# Nanobody mutants against a CSD domain-containing protein

The target is a CSD domain-containing protein from Rhodospirillales.

Target sequence: MSDYQGDGGDVREVRGKIKWFRADKGYGFVTPADGSSDVFLHISALKDAGLQDAPEGSSIHCEVGQGRKGIQVLRIISLDTSTATARPPRRPSMPPRMSDH

Starting nanobody, numbered sequentially along the chain: QVQLVESGGGLVQAGGSLRLSCAASGNLFEVYTMGWYRQTPGSQRELVATIMSVEGNFAGNTNYVDSVKGRFTISGDNAKNTVYLQMSSLKPEDTAVYYCNLGDLLSGGSDEDDYWGQGTQVTVSS

Predicted starting complex, target first:
């Protein structure tokens, strides 16, 4: 048994919205409802919750804390896609990258 | 591979300031953190401050250990892939070896994915 989890820090519950998530790149961000800074969301947290995607505008309830590589979503408690925005018109953002993944 | 070149440590009196820098080069990741951890003898390495880079831009997403909030500021220079830790109002308890760290946020979290600098001694005399 180990009390030290390398991921450090206090865990807090956060409610917010998916700012965006690129499933092809494996990451995105959550915008907390309390106005705090956006939180990094890695696809592994989605997969651990049985999810494959997190559409923009979805409502999320999650635990956030110091992960091994910075503050991030540690665990998704729930994701409600009924609040997702409709797929927006193609946004001018970085072009999709082919991943050998 | 990633290489980290750090500088800026030294001896300073309490209340003084130092600026650490860490330049990253090599095959940088799409999304990563850079920052500093510090360590004193007999203790585990402690996070001091980190900043996130997304596709070559340091976008904020800063994090600080509570004991340095308001005194230390981490920032980045996108063109140089360099982060700076401005350390102000230094206290003797800030005395430690400061290690630059770069960690890929997209990997599975293996320790072998992190890169570490050589460490820079910061000594704050009372």
């Amino acid at each position: 048994m180990s009390d030290y989890q390398g991921d450090g820090g206090d865990v807090r519950e956060v409610r917010g919205k998916i700012k965006w998530f690129r499933a092809d790149k494996g990451y995105g961000f959550v915008t907390p409802a309390d106005g705090s800074s956006d939180v990094f969301l890695h696809i592994s947290a989605l997969k651990d919750a049985g999810l494959q995607d997190a559409p923009e505008g979805s409502s999320i309830h999650c635990e956030v804390g110091q992960g091994r590589k910075g503050i991030q979503v540690l665990r998704i408690i729930s994701l409600d896609t009924s609040t997702a925005t409709a797929r927006p018109p193609r946004r001018p953002s970085m072009p999709p990258r082919m991943s050998d993944h | 591979q990633v290489q980290l070149v750090e500088s800026g440590g030294g001896l300073v009196q309490a209340g003084g300031s130092l600026r650490l820098s860490c330049a990253a080069s090599g095959n940088l990741f799409e999304v990563y953190t850079m920052g500093w951890y510090r360590q004193t003898p007999g203790s585990q390495r402690e996070l001091v401050a980190t900043i996130m880079s997304v596709e070559g831009n340091f976008a904020g997403n800063t994090n600080y250990v509570d004991s340095v909030k308001g005194r230390f500021t981490i920032s980045g220079d996108n063109a140089k892939n360099t982060v700076y830790l401005q350390m102000s109002s230094l206290k003797p308890e800030d005395t430690a070896v400061y290690y630059c760290n770069l960690g890929d946020l997209l990997s599975g979290g293996s320790d072998e994915d992190d890169y570490w600098g050589q460490g820079t001694q910061v000594t704050v005399s009372s």

All structures and binding changes described here are computational predictions, not experimental observations.

## Around target Lys25, Tyr27 and Lys69

With isoleucine in place of the nanobody's Glu55, in CDR2, computed binding is essentially unchanged. The glutamate only grazes target Lys25, Tyr27 and Met94, and the isoleucine grazes Tyr27 alone. The pose shifts, but neither side chain makes a substantial contact, and the starting design remains the reference.

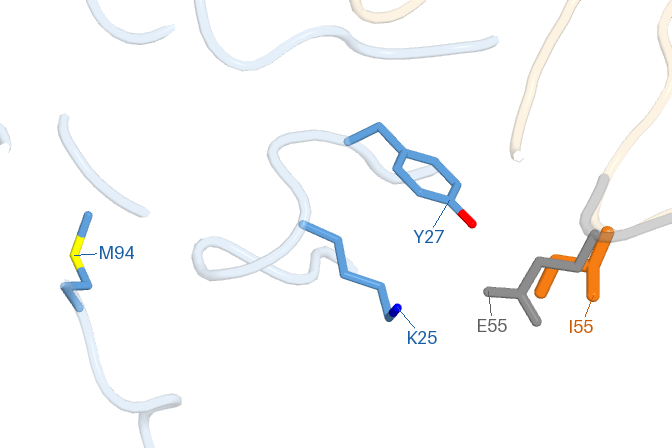
Isoleucine in place of Glu55 near target Lys25, Tyr27 and Met94, with the old side chain gray, the new one orange and target residues blue. Here and below, any dashes link polar atoms that lie close in one sampled model; the description keeps to bonds found in a majority of the models.

Aspartate in place of Gly103, in CDR3, sends computed binding down. The glycine hardly reaches target Lys69, whereas the aspartate lies against it and forms a salt bridge. However, the pose moves and nanobody Leu106 loses its backbone hydrogen bond to target His42, which may cost more than the new charge pair provides.

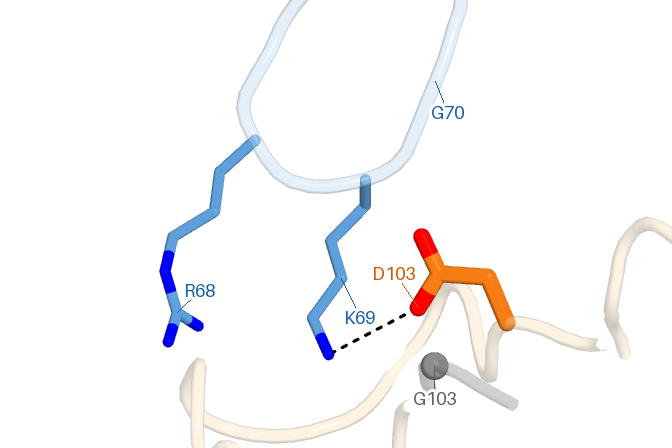
Aspartate in place of Gly103, with target Arg68, Lys69 and Gly70.

The next mutant has aspartate in place of Glu30, in CDR1, and computed binding holds level. The glutamate's salt bridge to target Lys25 disappears, and the shorter side chain finds no lasting partner. That bridge appears to contribute little.

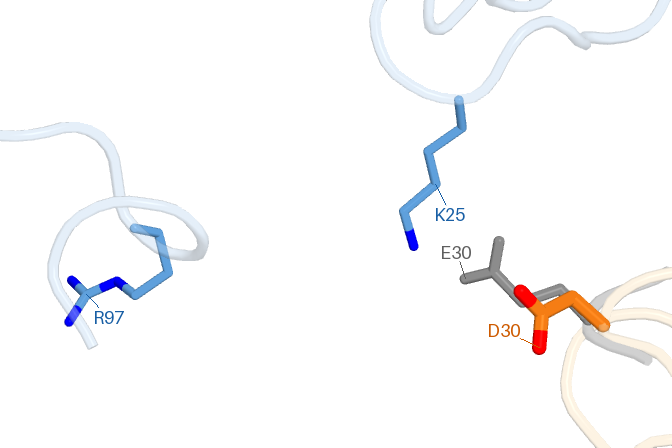
Aspartate in place of Glu30, with target Lys25 and Arg97.

Arginine in place of Glu30, combined with tyrosine in place of Ser107 in CDR3, leaves computed binding about the same. The bridge to target Lys25 is lost again, and neither the arginine nor either residue at 107 keeps a steady hold on the target. Even charge reversal at 30 seems tolerated, and the reference stays as it is.

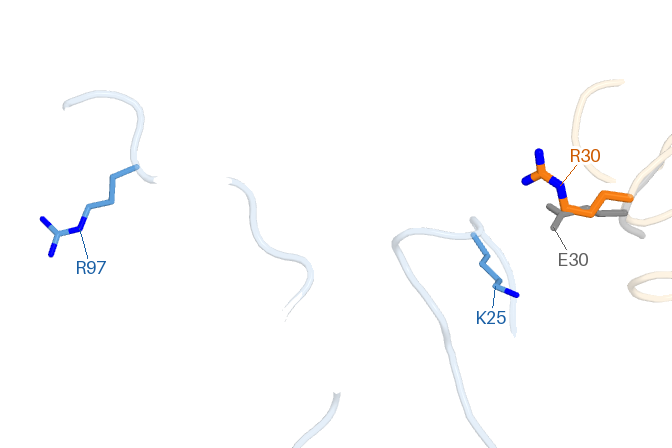
Arginine in place of Glu30, with target Lys25 and Arg97.

## The target's aromatic face and adjoining loop

When tryptophan takes the place of Val54 in CDR2, computed binding goes up. The valine rests on target Phe29, while the tryptophan lies against target Trp20 and Tyr27 and hydrogen-bonds to the latter. A broad ring plausibly covers this aromatic surface better than a small branched side chain. This mutant becomes the reference.

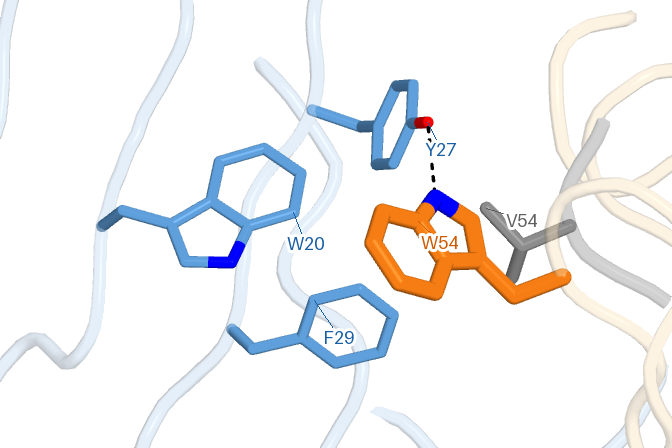
Tryptophan in place of Val54, with target Trp20, Tyr27 and Phe29.

Serine in place of Asp104, in CDR3, makes no real difference to computed binding. The aspartate only brushes target Lys69. In the mutant, the backbones of Ser104 and Ser110 both hydrogen-bond to that lysine, but nanobody Asp114 loses its salt bridge to it. Gains and losses may cancel, and the swap is not kept.

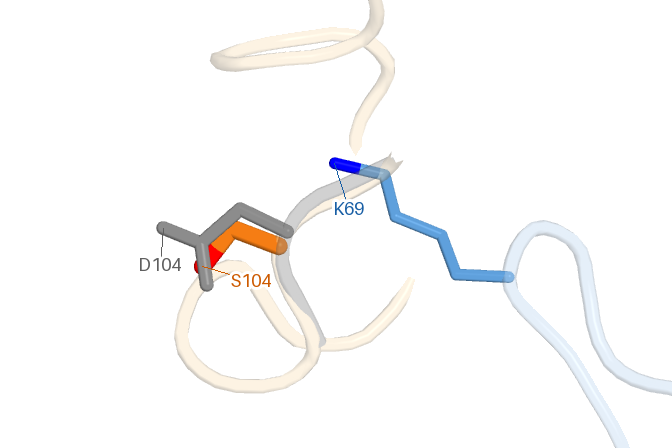
Serine in place of Asp104, with target Lys69.

With asparagine in place of Met52 in CDR2 and leucine in place of Gly108 in CDR3, computed binding goes up. Position 52 trades packing against target Phe29 for a hydrogen bond to the backbone of target Ile71. Where the glycine scarcely met target His42, the leucine rests against it and makes a backbone hydrogen bond to target Arg68.

The pose shifts, bringing framework Asn61 and Asn63 against target Ile71 and Gln66, respectively, and pairing the nanobody's own Lys69 with target Asp10. Nanobody Thr33 loses a hydrogen bond to the target Lys69 backbone, and Trp54 gives up its Trp20 contact and Tyr27 hydrogen bond, now lying on Phe29. Neither swap can be credited alone, and both pass into the new reference.

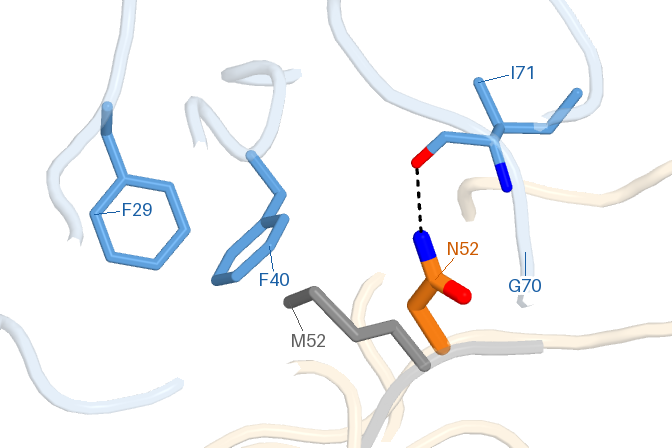
Asparagine in place of Met52, with target Phe29, Phe40, Gly70 and Ile71.

## The CDR3 leucines and the CDR2 loop

Tyrosine in place of Leu105 takes computed binding sharply down. The leucine sits against target Phe40 and Lys69. The tyrosine keeps both, reaches target His42 and Gln72, and hydrogen-bonds to Gln72. The pose moves, restoring the contacts that Thr33 and Trp54 had lost but pulling nanobody Leu106 off target Phe40. Despite its extra contacts, the polar-tipped ring probably fits this site less well than leucine.

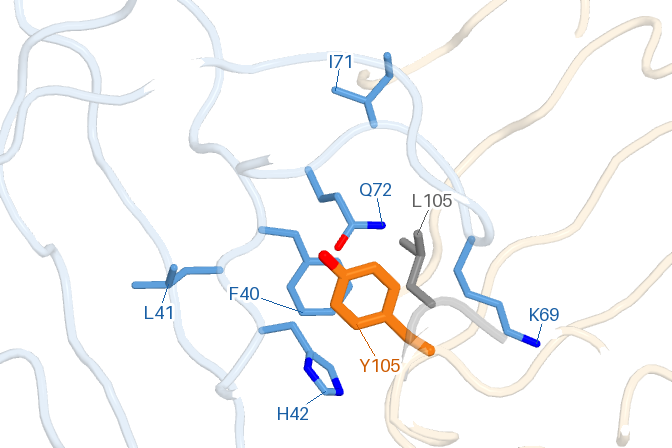
Tyrosine in place of Leu105, with target Phe40, His42, Lys69 and Gln72.

Computed binding goes far down with proline in place of Leu105. The mutant cannot be placed reliably on the target, so its contacts are unknown. Proline is shorter and constrains the backbone, and may be unable to reproduce leucine's fit against target Phe40 and Lys69.

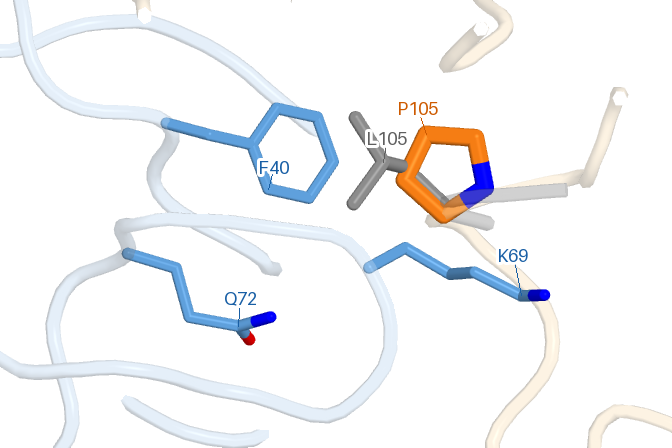
Proline in place of Leu105, with target Phe40, Lys69 and Gln72.

For serine in place of Trp54 together with glycine in place of Leu106, computed binding goes down steeply. In the reference, Trp54 covers target Phe29, while Leu106 lies on target Tyr27 and Phe40 and makes the backbone hydrogen bond to His42. No dependable pose emerges for the mutant. Removing two large hydrophobic side chains is a likely cause, though their shares cannot be separated.

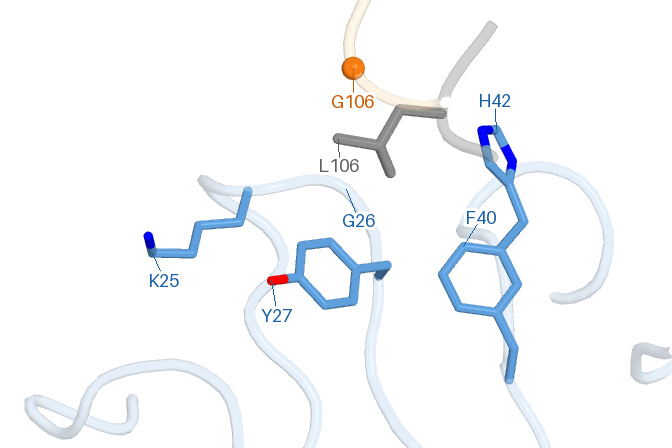
Glycine in place of Leu106, with the mutant laid onto the reference pose beside target Tyr27, Phe40 and His42.

Valine in place of Phe58, in CDR2, brings computed binding down. Neither residue has a persistent target contact, so the contacts do not explain the loss. The ring may help shape the loop.

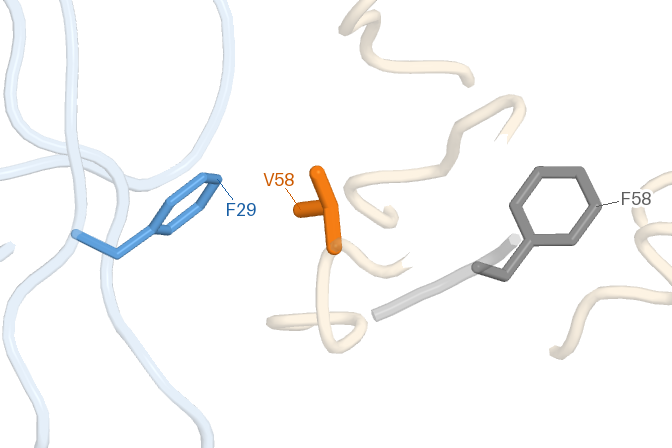
Valine in place of Phe58 near target Phe29, with the reference nanobody laid onto the mutant's pose.

Lysine in place of Asn57 in CDR2, paired with tyrosine in place of Leu105, drives computed binding far down. Asn57 has no steady target partner, Leu105 meets target Phe40 and Lys69, and the mutant's placement is uncertain. The tyrosine alone already causes a large predicted loss, so little can be concluded about the lysine.

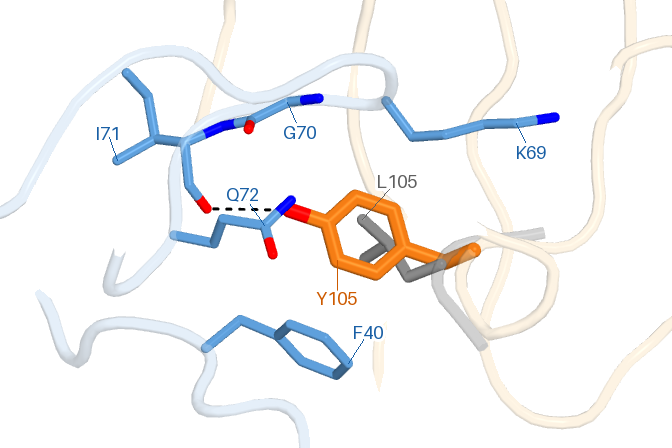
Tyrosine in place of Leu105, with target Phe40, Lys69, Ile71 and Gln72.

## Nanobody positions 33 and 52 to 54

With leucine in place of Ser53, computed binding goes down markedly. The serine makes no lasting target contact, and the mutant has no trustworthy pose, leaving the cause open. Added bulk could disturb its CDR2 neighbours Asn52 and Trp54, which do touch the target.

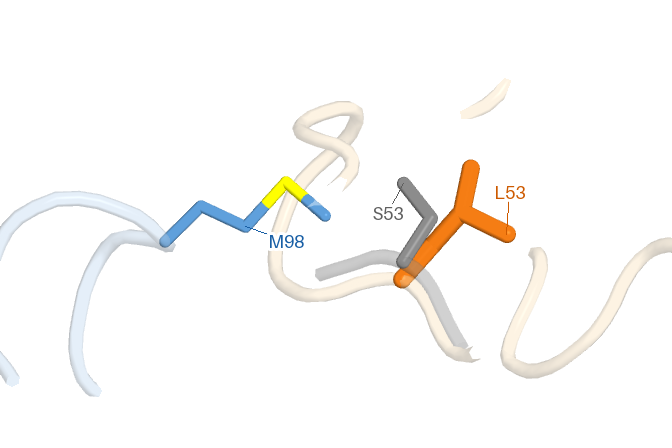
Leucine in place of Ser53, with the mutant laid onto the reference pose near target Met98.

Tryptophan in place of Thr33, in CDR1, sends computed binding a long way down. Both residues lie against target Lys69, but with the ring the pose shifts. Nanobody Leu105 loses contact with that lysine, and the salt bridge from framework Lys69 to target Asp10 breaks. The site seems too tight for so large a residue.

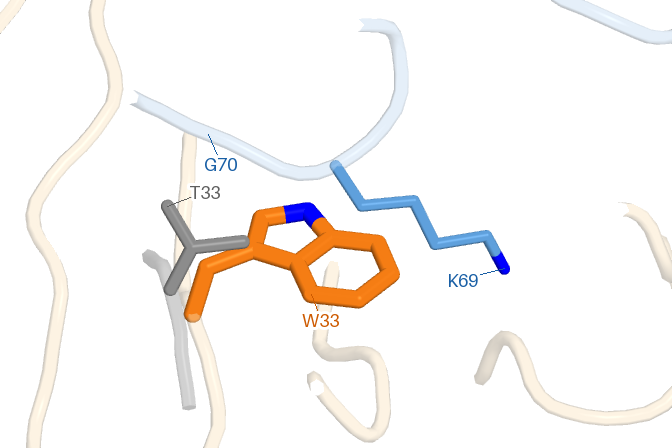
Tryptophan in place of Thr33, with target Lys69 and Gly70.

A mutant with histidine in place of Asn52 and glycine in place of Asp114, in CDR3, sees computed binding go down heavily. The original residues supply the hydrogen bond to the target Ile71 backbone and a salt bridge to target Lys69. The mutant yields no reliable complex, and either swap, or both, could be responsible.

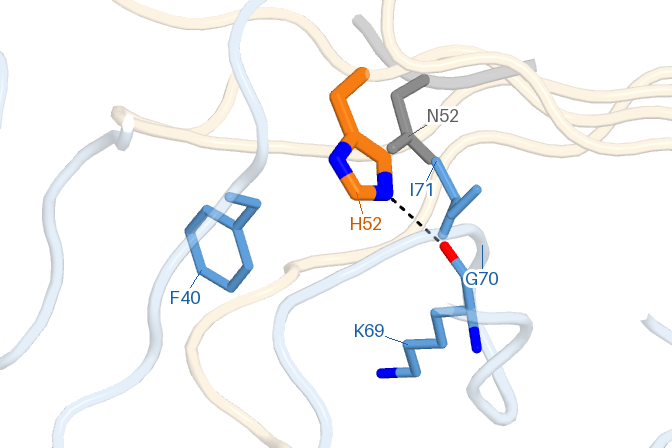
Histidine in place of Asn52, with target Phe40, Lys69, Gly70 and Ile71.

Putting valine back in place of Trp54 makes computed binding go down. Both side chains rest on target Phe29, but the smaller one presumably buries less surface. Tryptophan is thus favored even without its earlier contacts to target Trp20 and Tyr27, and it stays in the reference.

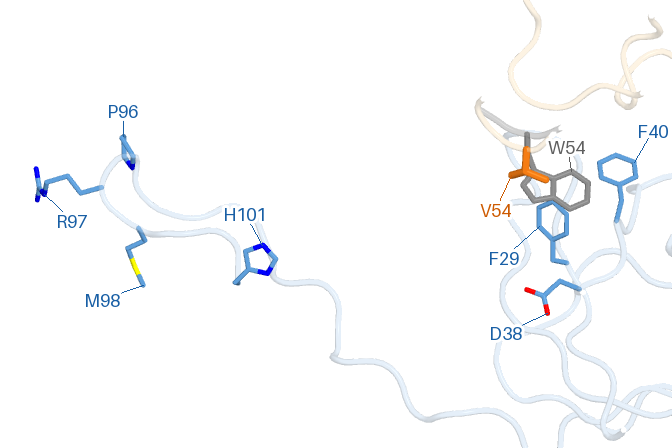
Valine in place of Trp54, with target Phe29, Asp38, Phe40 and Met98.

## CDR3 beside target Arg68 and Lys69

Threonine in place of Ser110 leaves computed binding roughly where it was. The pose shifts, but both residues only skim target Arg68 and Lys69, so the added methyl group has little to engage. The serine is retained.

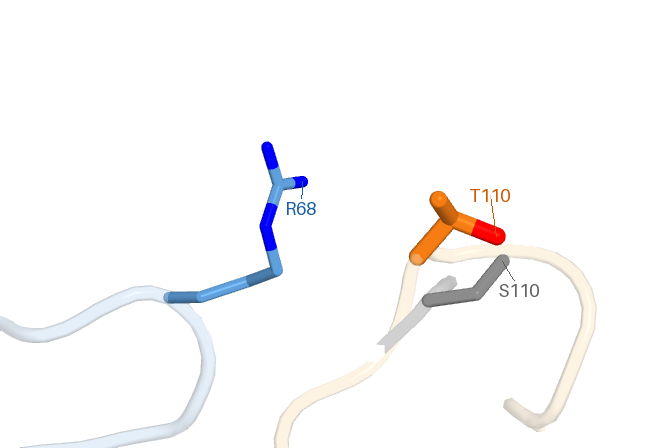
Threonine in place of Ser110, with target Arg68.

With threonine in place of Asp111, computed binding goes up. The aspartate formed a salt bridge with target Arg68 in the starting design but only grazes it in the reference, as does the threonine. Nanobody Asp114 now lies against target Lys69 in addition to pairing with its charge. Removing a poorly paired carboxylate may let the loop settle closer, and this mutant becomes the reference.

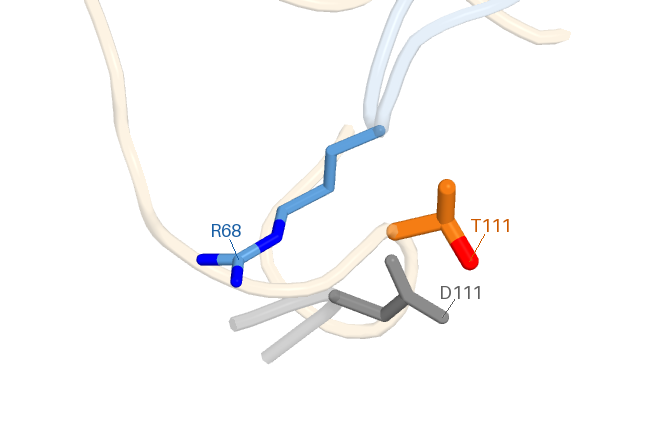
Threonine in place of Asp111, with target Arg68.

Tyrosine in place of Asp104, along with aspartate in place of Ser107, takes computed binding down. Position 104 remains in only glancing contact with target Lys69. Position 107 goes from a similar light touch to a salt bridge, and nanobody Thr111 also comes to rest against that lysine. These gains do not explain the decline, which cannot be assigned to either swap.

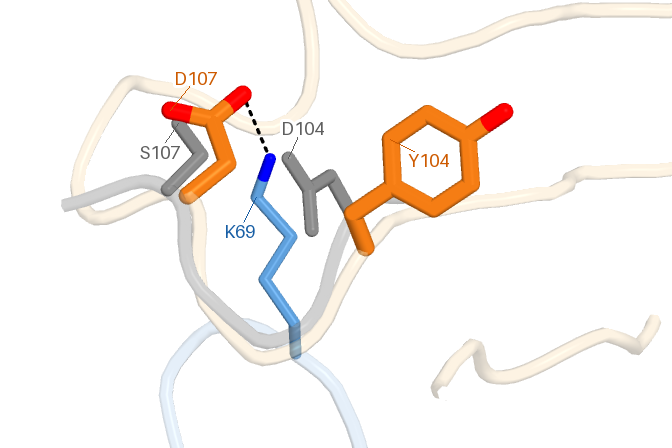
Tyrosine in place of Asp104 and aspartate in place of Ser107, with target Lys69.

## The complex as a whole

The best design is the last reference, carrying asparagine in place of Met52, tryptophan in place of Val54, leucine in place of Gly108 and threonine in place of Asp111. Its computed binding is far above that of the starting nanobody, and its interface is predicted with confidence.

Final sequence: QVQLVESGGGLVQAGGSLRLSCAASGNLFEVYTMGWYRQTPGSQRELVATINSWEGNFAGNTNYVDSVKGRFTISGDNAKNTVYLQMSSLKPEDTAVYYCNLGDLLSLGSTEDDYWGQGTQVTVSS

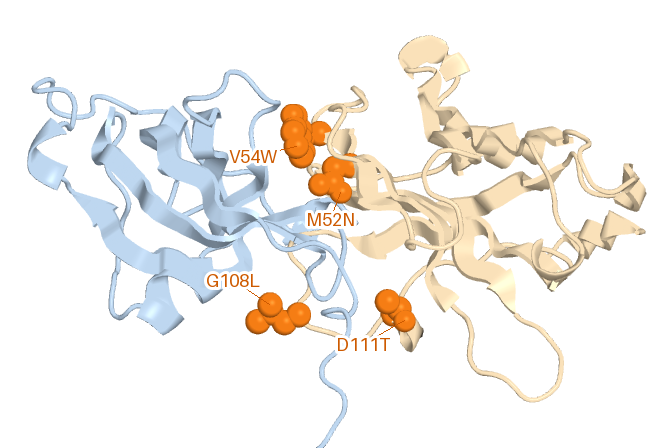
The final complex, with the target pale blue, the nanobody pale orange and the side chains that differ from the start as orange spheres.

The predictions favor hydrophobic cover for the target's aromatic face: a large ring at nanobody position 54 over Phe29, leucine at 105 against Phe40 and Lys69, and Val31 and Leu106 over Tyr27 and Phe40. Leu108 against target His42 and Asn52 bonded to the target Ile71 backbone are favored as a pair. Compact Thr33 and acidic Asp114 meet target Lys69, and neutral threonine is preferred to aspartate at 111. The framework adds polar contacts, from Asn61 to the target Asp38 backbone, Asn63 to target Gln66, and its own Lys69 to target Asp10.

Nanobody positions 30, 55 and 110 tolerate the swaps tried. The predictions disfavor tyrosine or proline at 105, added bulk at 33 or 53, and smaller side chains at 54 or 58. They also give no support to adding acids around target Lys69, since both mutants that gain a salt bridge there are predicted to bind less well.